Interviewer: The target is a bacterial cold shock domain-containing protein: MASTNGTVKRLVSDKGFGFVAAADGNEYFFHQSSCAVPFDQLREGDSVTFETGQGPKGPRAENVRKSGS

The starting antibody Fv, numbered sequentially along its heavy chain (HC) and light chain (LC), is: VH: QVQLQESGPGLVKPSETLSLTCTVSGGSSNVLVIIYGWIRQPPGKGLEWIGSIFNEGITLYNPSLKSRVTISVDTSKNQFSLKMNSMTAADTAVYYCARDDYTENKSSPKGDLDYDNYWGQGTLVTVSS VL: QSALTQPPSVSGAPGQRVAISCTGSSADVRPGAYFHWYQQLPRTAPKLLIYGNTKRPSGVPDRFSGSQSGTSASLVITGLQPEDEADYFCQSYLSGSQSFVFGTGTKVTVL

Predicted starting complex, target first:
């Protein structure tokens, strides 16, 4: 399984979505439904791993989980 | 300036399907996330969220309504729609469409998003034989 | 029942302070949840008043303020005006069910 490392850049907890930034310079949209970790435990600045996917508006992150725990 | 307008029948017979459309006019470029929503309000009562769809494709429904609700978006027509099956008298309400826009704030060093929220004026749907 | 409970009504004289509670069910609402507030004037659509617990959209007077503690939120109106007579709804995202929910609503009456 190919994983990508990134950081939670923006989190809109009141609507259940956010963006992760990866070293490739891209930002990836994610919704809570794509989190493998409880969404309520995520904070901006957290290190995460995820798989890249494609959504209607561009790149999205799937299977978002905290790094190195 | 985003404007929303609901359209559809004001009267629906019991057991029939409600079909409403929300037409979006205006708007700006560079909206990163759009959340399209439907909310209803029975006369004299509170607001009930029916469901929402993100421009990214994620669809969320009120669990108590999920079995009979479908929300869809047609971006080529600047429209989104509500379909609700098996209508009963308890479904008589004013139906609102709403839209949340999240836009990148270029002036924010943290990369914060600007938030705008828009509502249609509402359309009364009466379920009566 | 609704996961967000508000008092059915509150009242105050012009110039006074009123507070509207939005009490989250501990079964449904996570600590630190974010709340929105909507104002609904008679026979009109709801209008966003407060978002993200404390933020005011452009055009909302600073006499409206929001706060959050635990699983609950509060809307405070200082300097109550006659035009503030309306229904007020809190709203939150319930991460457990991935759903949005409105509070039960509060009618503010200006005496």
């Amino acid at each position: 399984m190919a994983s990508t490392n990134g950081t939670v850049k923006r989190l809109v907890s009141d609507k259940g979505f956010g963006f992760v930034a990866a070293a490739d310079g891209n930002e990836y949209f994610f919704h809570q439904s794509s989190c493998a970790v409880p969404f309520d435990q995520l904070r901006e600045g957290d290190s995460v791993t995820f798989e890249t996917g494609q959504g209607p508006k561009g790149p999205r992150a799937e299977n978002v989980r905290k790094s190195g725990s | 300036q985003v404007q929303l307008q609901e359209s559809g029948p004001g009267l629906v017979k019991p057991s029939e399907t409600l079909s409403l459309t929300c037409t979006v006019s205006g708007g700006s470029s560079n909206v990163l996330v759009i959340i399209y929503g439907w909310i209803r309000q029975p006369p004299g009562k509170g607001l009930e969220w029916i469901g929402s769809i993100f421009n990214e494709g994620i669809t969320l429904y009120n669990p108590s309504l999920k079995s009979r609700v479908t929300i869809s978006v047609d971006t080529s027509k600047n429209q989104f729609s509500l379909k609700m099956n098996s209508m009963t008298a308890a479904d008589t309400a004013v139906y609102y469409c709403a839209r949340d826009d999240y836009t990148e704030n270029k002036s924010s060093p943290k990369g914060d998003l600007d938030y705008d929220n828009y509502w249609g004026q509402g359309t009364l749907v009466t379920v009566s034989s | 029942q609704s996961a967000l409970t508000q008092p059915p009504s509150v009242s105050g004289a012009p110039g006074q302070r009123v507070a509207i509670s939005c009490t989250g069910s501990s079964a449904d609402v996570r600590p630190g949840a974010y709340f929105h507030w909507y104002q609904q004037l008679p026979r009109t659509a709801p209008k966003l008043l407060i978002y993200g617990n404390t933020k005011r959209p452009s055009g909302v007077p600073d006499r409206f303020s929001g706060s959050q503690s635990g699983t609950s939120a509060s809307l405070v109106i200082t300097g109550l005006q006659p035009e503030d007579e309306a229904d007020y709804f809190c709203q939150s995202y319930l991460s457990g069910s991935q759903s949005f929910v409105f509070g039960t609503g509060t009618k503010v009456t200006v005496l």

Designer: All structures and binding outcomes here are predictions, with no affinity measurements behind them.

Interviewer: What does the first candidate, HC I58T in CDR-H2, do?

Designer: Predicted binding is improved, and this becomes the parent sequence. Isoleucine and threonine both rest against target His31, so the contacts do not explain the gain from the smaller, more polar side chain.

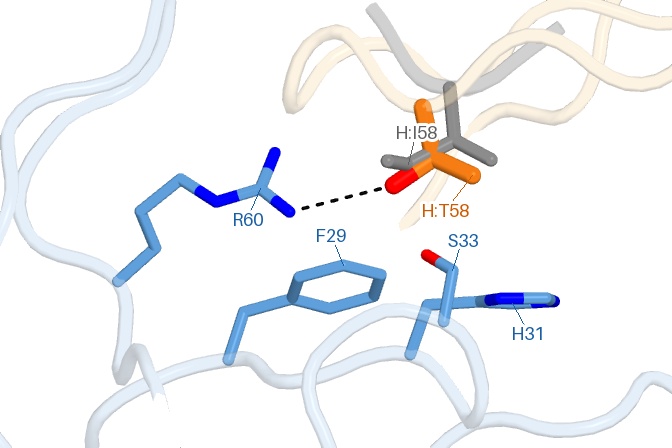
HC I58T is shown with the old side chain in gray, the new one in orange, and target Phe29, His31, Ser33 and Arg60 in blue. Dashes in these pictures mark polar contacts in a single prediction; the text counts only contacts that most of the models share.

Interviewer: What about HC G111Y, in CDR-H3?

Designer: Predicted binding is unchanged, so glycine stays. HC Gly111 only grazes target Arg10 in this model, and tyrosine finds no lasting contact. The added ring seems to have room but no partner.

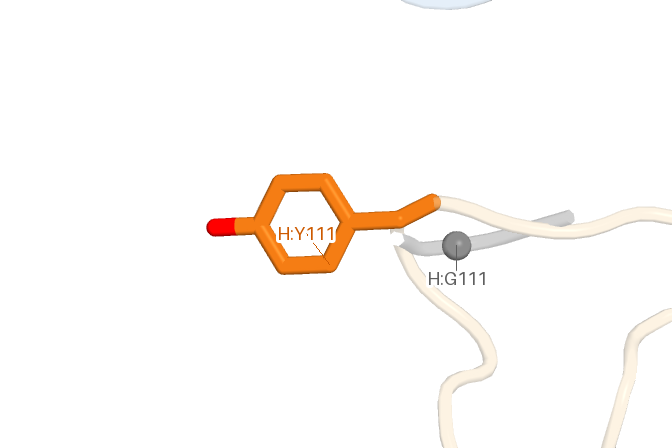
HC G111Y appears with no target residue close enough to be drawn.

Interviewer: And HC T58Q, back in CDR-H2?

Designer: Predicted affinity is lower. Glutamine keeps threonine's contact with target His31 and adds a hydrogen bond to target Ser33. That bond may not repay the cost of fixing a longer, flexible side chain in place and stripping water from it. Threonine stays.

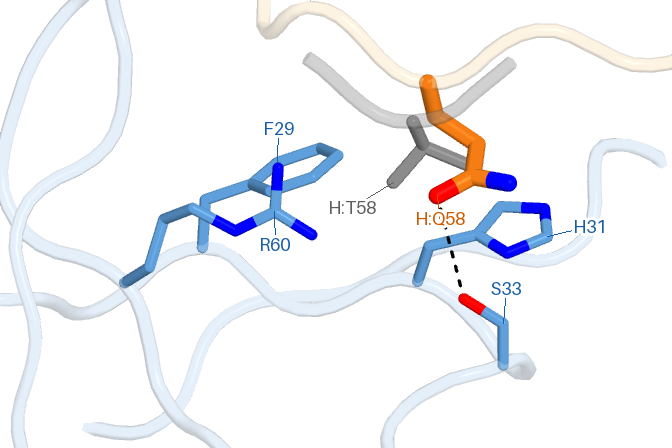
HC T58Q is drawn with target Phe29, His31, Ser33 and Arg60.

Interviewer: How does LC Y93F, in CDR-L3, fare?

Designer: The modelled interaction gets much weaker. LC Tyr93 lies against target Asp14, Lys15 and Gly16 and hydrogen-bonds to target Gln32, whereas phenylalanine retains only the Gly16 contact. LC Ser95 also loses its hydrogen bond to target Asp40, and a new salt bridge from HC Glu56 to target Arg60 does not compensate. The hydroxyl probably holds the ring, and perhaps the surrounding loop, in position.

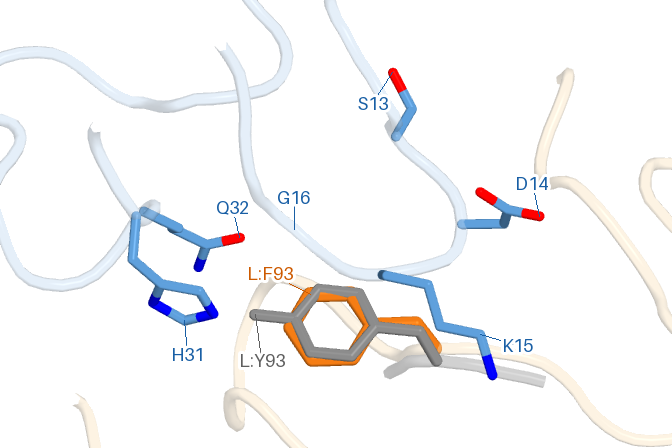
LC Y93F is shown among target Asp14, Lys15, Gly16 and Gln32.

Interviewer: What happens with LC S95G, in the same loop?

Designer: The predicted effect is negative. Glycine preserves the backbone hydrogen bond to target Gln32 but lacks serine's side-chain bond to target Asp40. The salt bridge between HC Glu56 and target Arg60 appears here too. Losing contact with Asp40, or making the loop more flexible, could account for the decline.

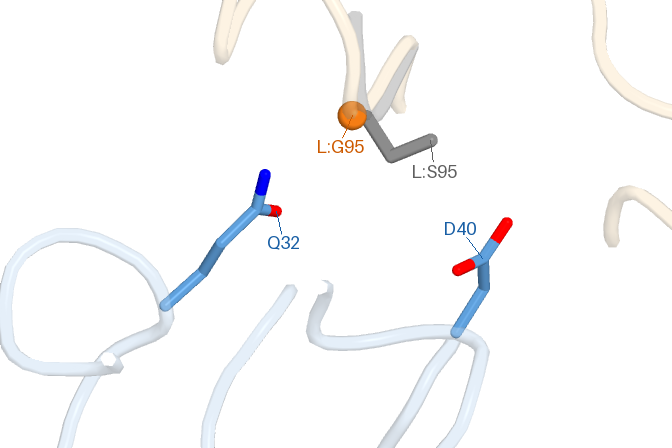
LC S95G appears beside target Gln32 and Asp40.

Interviewer: What does HC Y102D do in CDR-H3?

Designer: It is predicted to be very harmful. HC Tyr102 nestles against target Val12, Lys15 and Phe17. Aspartate still touches the latter two and forms a salt bridge with Lys15, but it gives up Val12, and HC Asp100 loses its own bridge to that lysine. The candidate apparently trades one ion pair for another while sacrificing a broad aromatic surface.

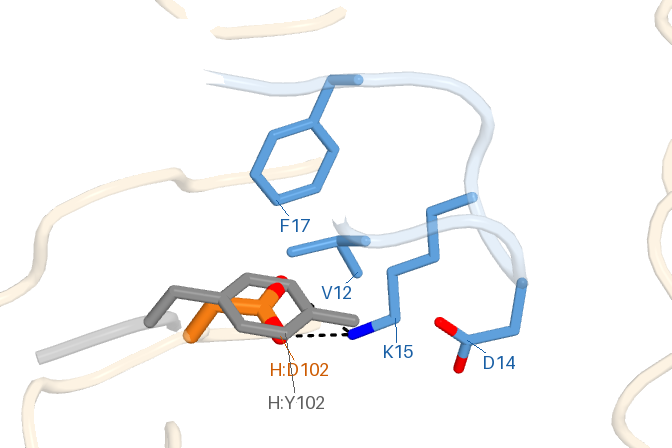
HC Y102D is drawn with target Val12, Asp14, Lys15 and Phe17.

Interviewer: And HC L113S, further along that loop?

Designer: Predicted binding is reduced. HC Leu113 leans on target Arg10, while serine makes no persistent contact. Arginine has a hydrocarbon stem beneath its charged tip, which plausibly suits leucine and lies beyond serine's reach.

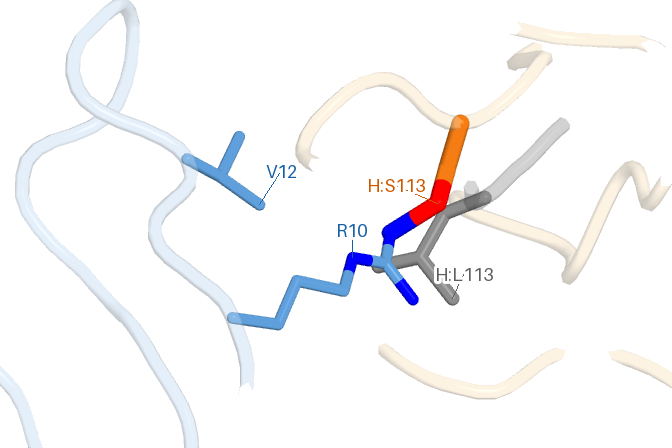
HC L113S is shown near target Arg10 and Val12.

Interviewer: What comes of LC Q98M, in CDR-L3?

Designer: Predicted affinity is higher, and the substitution joins HC I58T in the parent sequence. Both side chains sit against target Gln32 and Ser33, so the contacts alone do not show why. The binder's glutamine makes no hydrogen bond to the target, and methionine may fill the same space without the cost of burying an amide.

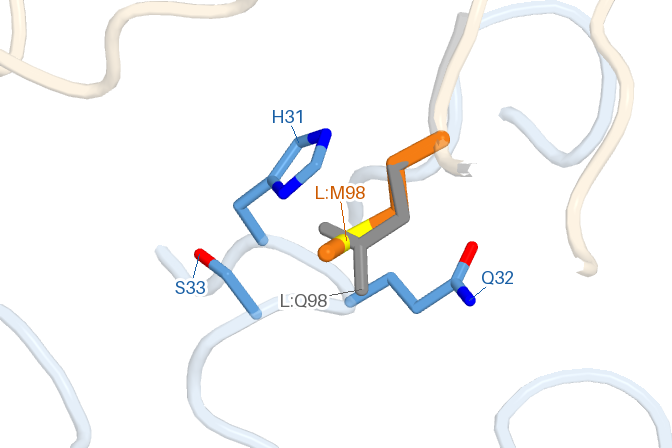
LC Q98M appears with target His31, Gln32 and Ser33.

Interviewer: How about HC G111S, in CDR-H3?

Designer: The predicted effect is neutral. Here glycine hydrogen-bonds through its backbone to target Arg10. Serine instead touches Arg10 and bonds to the backbone of target Lys9. The exchange looks about even, and it is not carried forward.

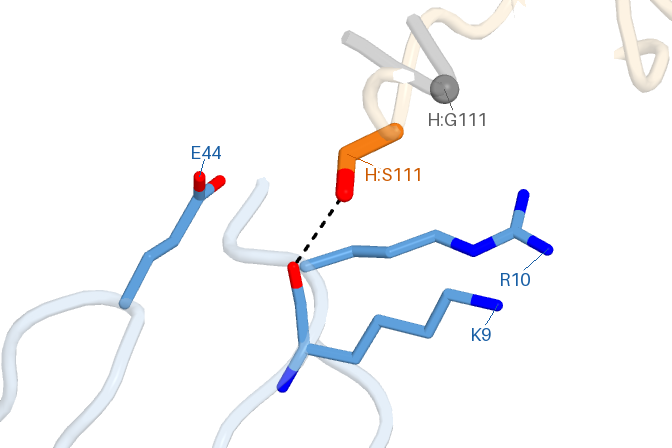
HC G111S is drawn beside target Lys9, Arg10 and Glu44.

Interviewer: What is the result for HC L113I, also in CDR-H3?

Designer: The modelled interaction gets weaker. Both isomers contact target Arg10, so no lost partner explains it. Isoleucine branches closer to the backbone and may fit less snugly. Together with the serine candidate, this suggests that leucine's shape matters as well as its nonpolar character.

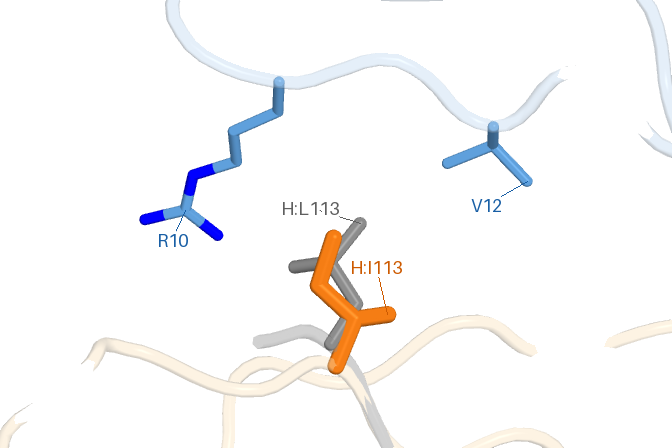
HC L113I is shown with target Arg10 and Val12.

Interviewer: And the same exchange in CDR-H2, HC L60I?

Designer: It is predicted to be harmless, though it brings no gain and leucine stays. HC Leu60 rests against target His31, which isoleucine only brushes. Close packing seems less important at this position.

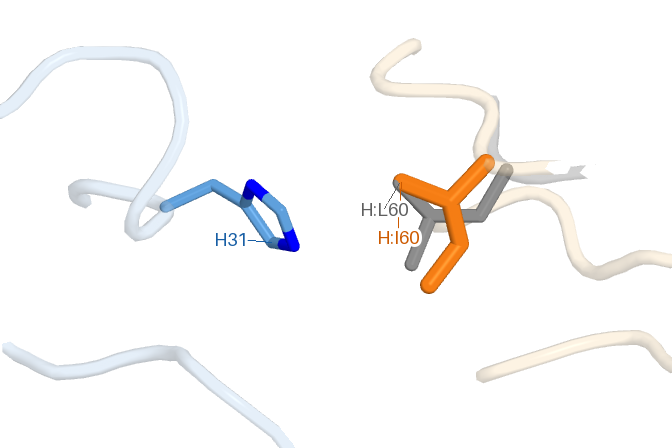
HC L60I appears next to target His31.

Interviewer: What does LC Y34D do in CDR-L1?

Designer: Predicted affinity is lower. LC Tyr34 covers target Ser13 and Asp14. Aspartate loses Ser13 and, while still touching Asp14, brings two negative charges together. Repulsion and the smaller contact surface probably both contribute.

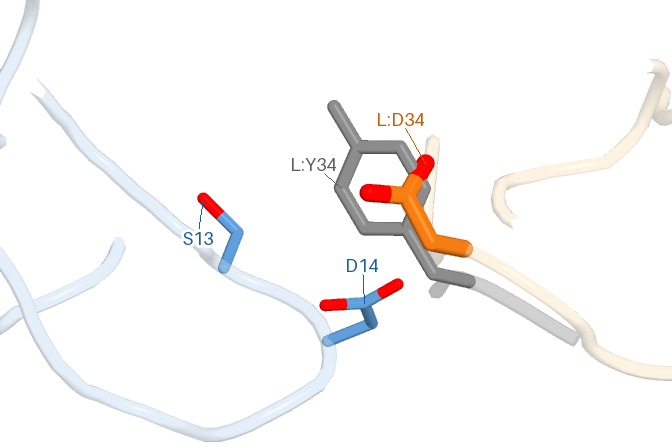
LC Y34D is drawn with target Ser13 and Asp14.

Interviewer: And LC R30G, in that loop too?

Designer: Predicted binding is reduced. LC Arg30 forms a salt bridge with target Asp40, and glycine has no stable contact to replace it. A long, positively charged side chain appears well suited to this acidic spot on the target's helix.

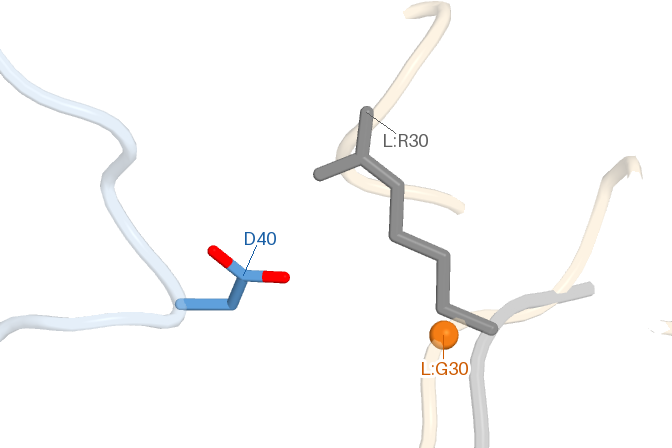
LC R30G is shown beside target Asp40.

Interviewer: How does LC S95Y, in CDR-L3, turn out?

Designer: The modelled interaction gets stronger, and tyrosine enters the parent sequence. In this comparison serine has only its backbone hydrogen bond to target Gln32. Tyrosine keeps that, adds a hydrogen bond to the backbone of target Ser13, and settles against target Gln32, Phe39 and Asp40. The gain likely comes from a ring that fills available space and carries a hydroxyl to a new partner.

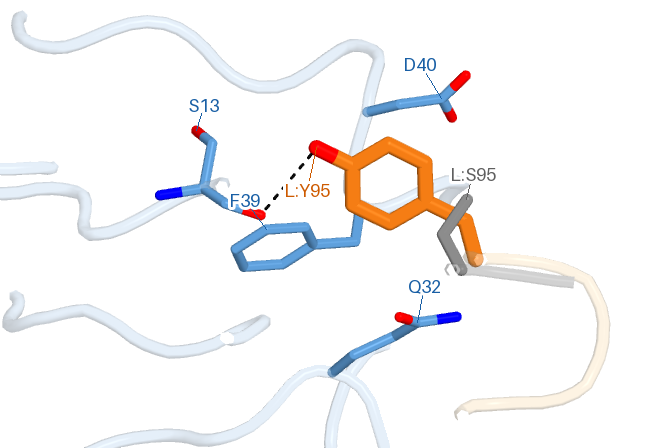
LC S95Y appears among target Ser13, Gln32, Phe39 and Asp40.

Interviewer: What about HC T58I, which restores the starting residue in CDR-H2?

Designer: Predicted binding is unchanged, so threonine remains. Either residue contacts target His31, and with isoleucine LC Arg30 gains packing against target Asp40. Threonine's earlier advantage does not show in this background, so it may depend on the rest of the sequence or simply be uncertain.

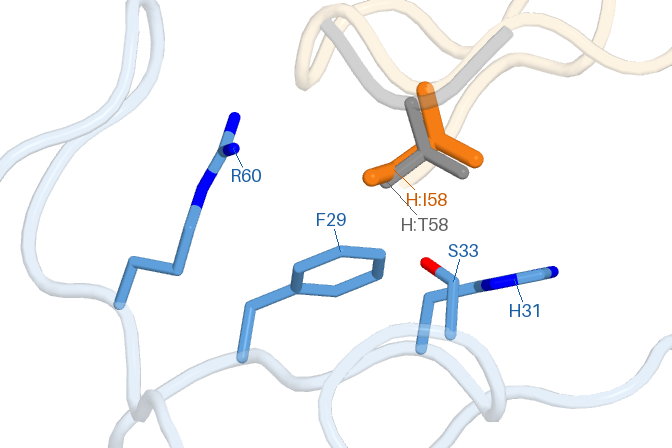
HC T58I is drawn with target Phe29, His31, Ser33 and Arg60.

Interviewer: What does HC G111S do in the current parent sequence?

Designer: Again the predicted effect is neutral, and glycine is retained. Both residues hydrogen-bond through their backbone to target Arg10. Such a bond needs no particular side chain, which fits the tolerance of this CDR-H3 position.

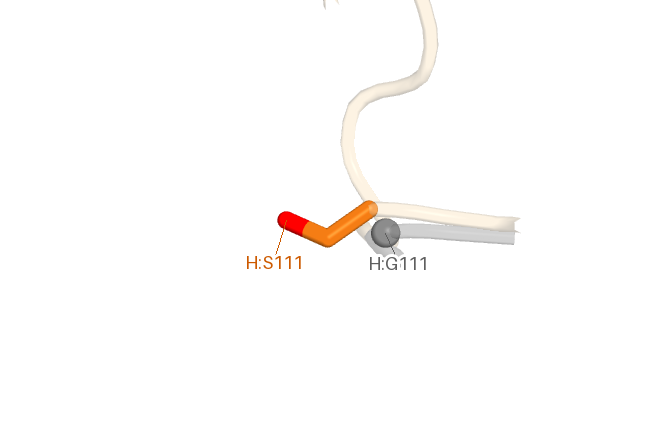
HC G111S is shown with no target residue near enough to be drawn.

Interviewer: What happens with HC E56I, in CDR-H2?

Designer: Predicted affinity is far lower. HC Glu56 lies against target Phe29 and holds target Arg60 through both a backbone hydrogen bond and a salt bridge. The isoleucine candidate cannot be placed reliably on the target, so its contacts are unknown. Loss of the charge pairing is a plausible cause, but only an inference.

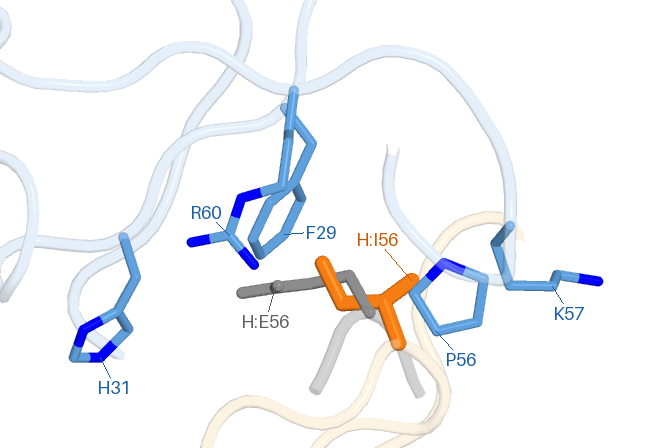
HC E56I is overlaid on the parent's pose, with target Phe29, His31, Pro56, Lys57 and Arg60.

Interviewer: And LC Y93W, in CDR-L3?

Designer: This substitution is predicted to be harmful. Tryptophan keeps the contacts with target Asp14, Lys15 and Gly16 and a hydrogen bond to target Gln32, but its packing shifts from Gln32 to target His31. LC Tyr95 also loses its bond to the backbone of target Ser13. The bulkier ring may disturb its neighbour, so retaining a hydrogen bond seems insufficient here.

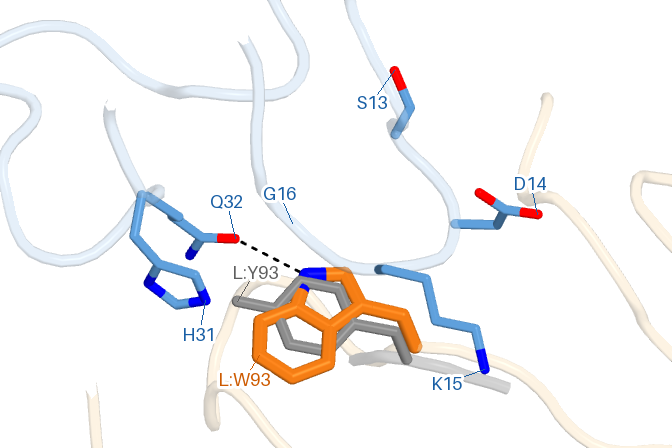
LC Y93W appears with target Ser13, Asp14, Lys15, Gly16, His31 and Gln32.

Interviewer: Which design is the best overall?

Designer: It carries HC I58T and LC S95Y/Q98M. Its predicted binding is greatly improved over the start, and its interface is modelled with confidence. Its sequence is: VH: QVQLQESGPGLVKPSETLSLTCTVSGGSSNVLVIIYGWIRQPPGKGLEWIGSIFNEGTTLYNPSLKSRVTISVDTSKNQFSLKMNSMTAADTAVYYCARDDYTENKSSPKGDLDYDNYWGQGTLVTVSS VL: QSALTQPPSVSGAPGQRVAISCTGSSADVRPGAYFHWYQQLPRTAPKLLIYGNTKRPSGVPDRFSGSQSGTSASLVITGLQPEDEADYFCQSYLYGSMSFVFGTGTKVTVL

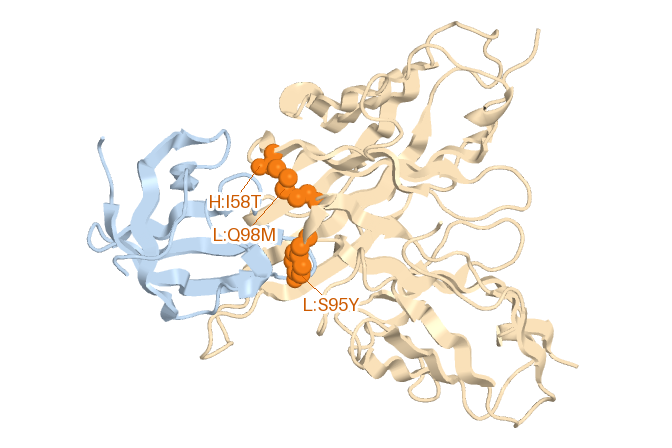
The whole final complex is shown with the target in pale blue, the binder in pale orange, and the side chains changed by HC I58T and LC S95Y/Q98M as orange spheres.

Interviewer: What does this target want from a binder?

Designer: The predictions favor tyrosines around the target stretch from Val12 to Phe17, at HC 102 and LC 34, 93 and 95, with the last two both packing and hydrogen-bonding. They also favor complementary charges: HC Glu56 for target Arg60, LC Arg30 for target Asp40, and probably HC Asp100 for target Lys15. Among nonpolar side chains, they prefer leucine at HC 113 and methionine at LC 98.

In the model, HC Leu32, Val33 and Phe54 together cover the aromatic face formed by target Phe17, Phe19 and Phe29, though no candidate tests them. HC 111 accepts serine or tyrosine, HC 60 accepts isoleucine, and HC 58 does better with a compact, branched residue than with glutamine.

The predictions argue against swapping interface tyrosines for aspartate, especially beside target Asp14, removing the charged partners of target Arg60 and Asp40, and assuming that similar residues are interchangeable at LC Tyr93 or HC Leu113.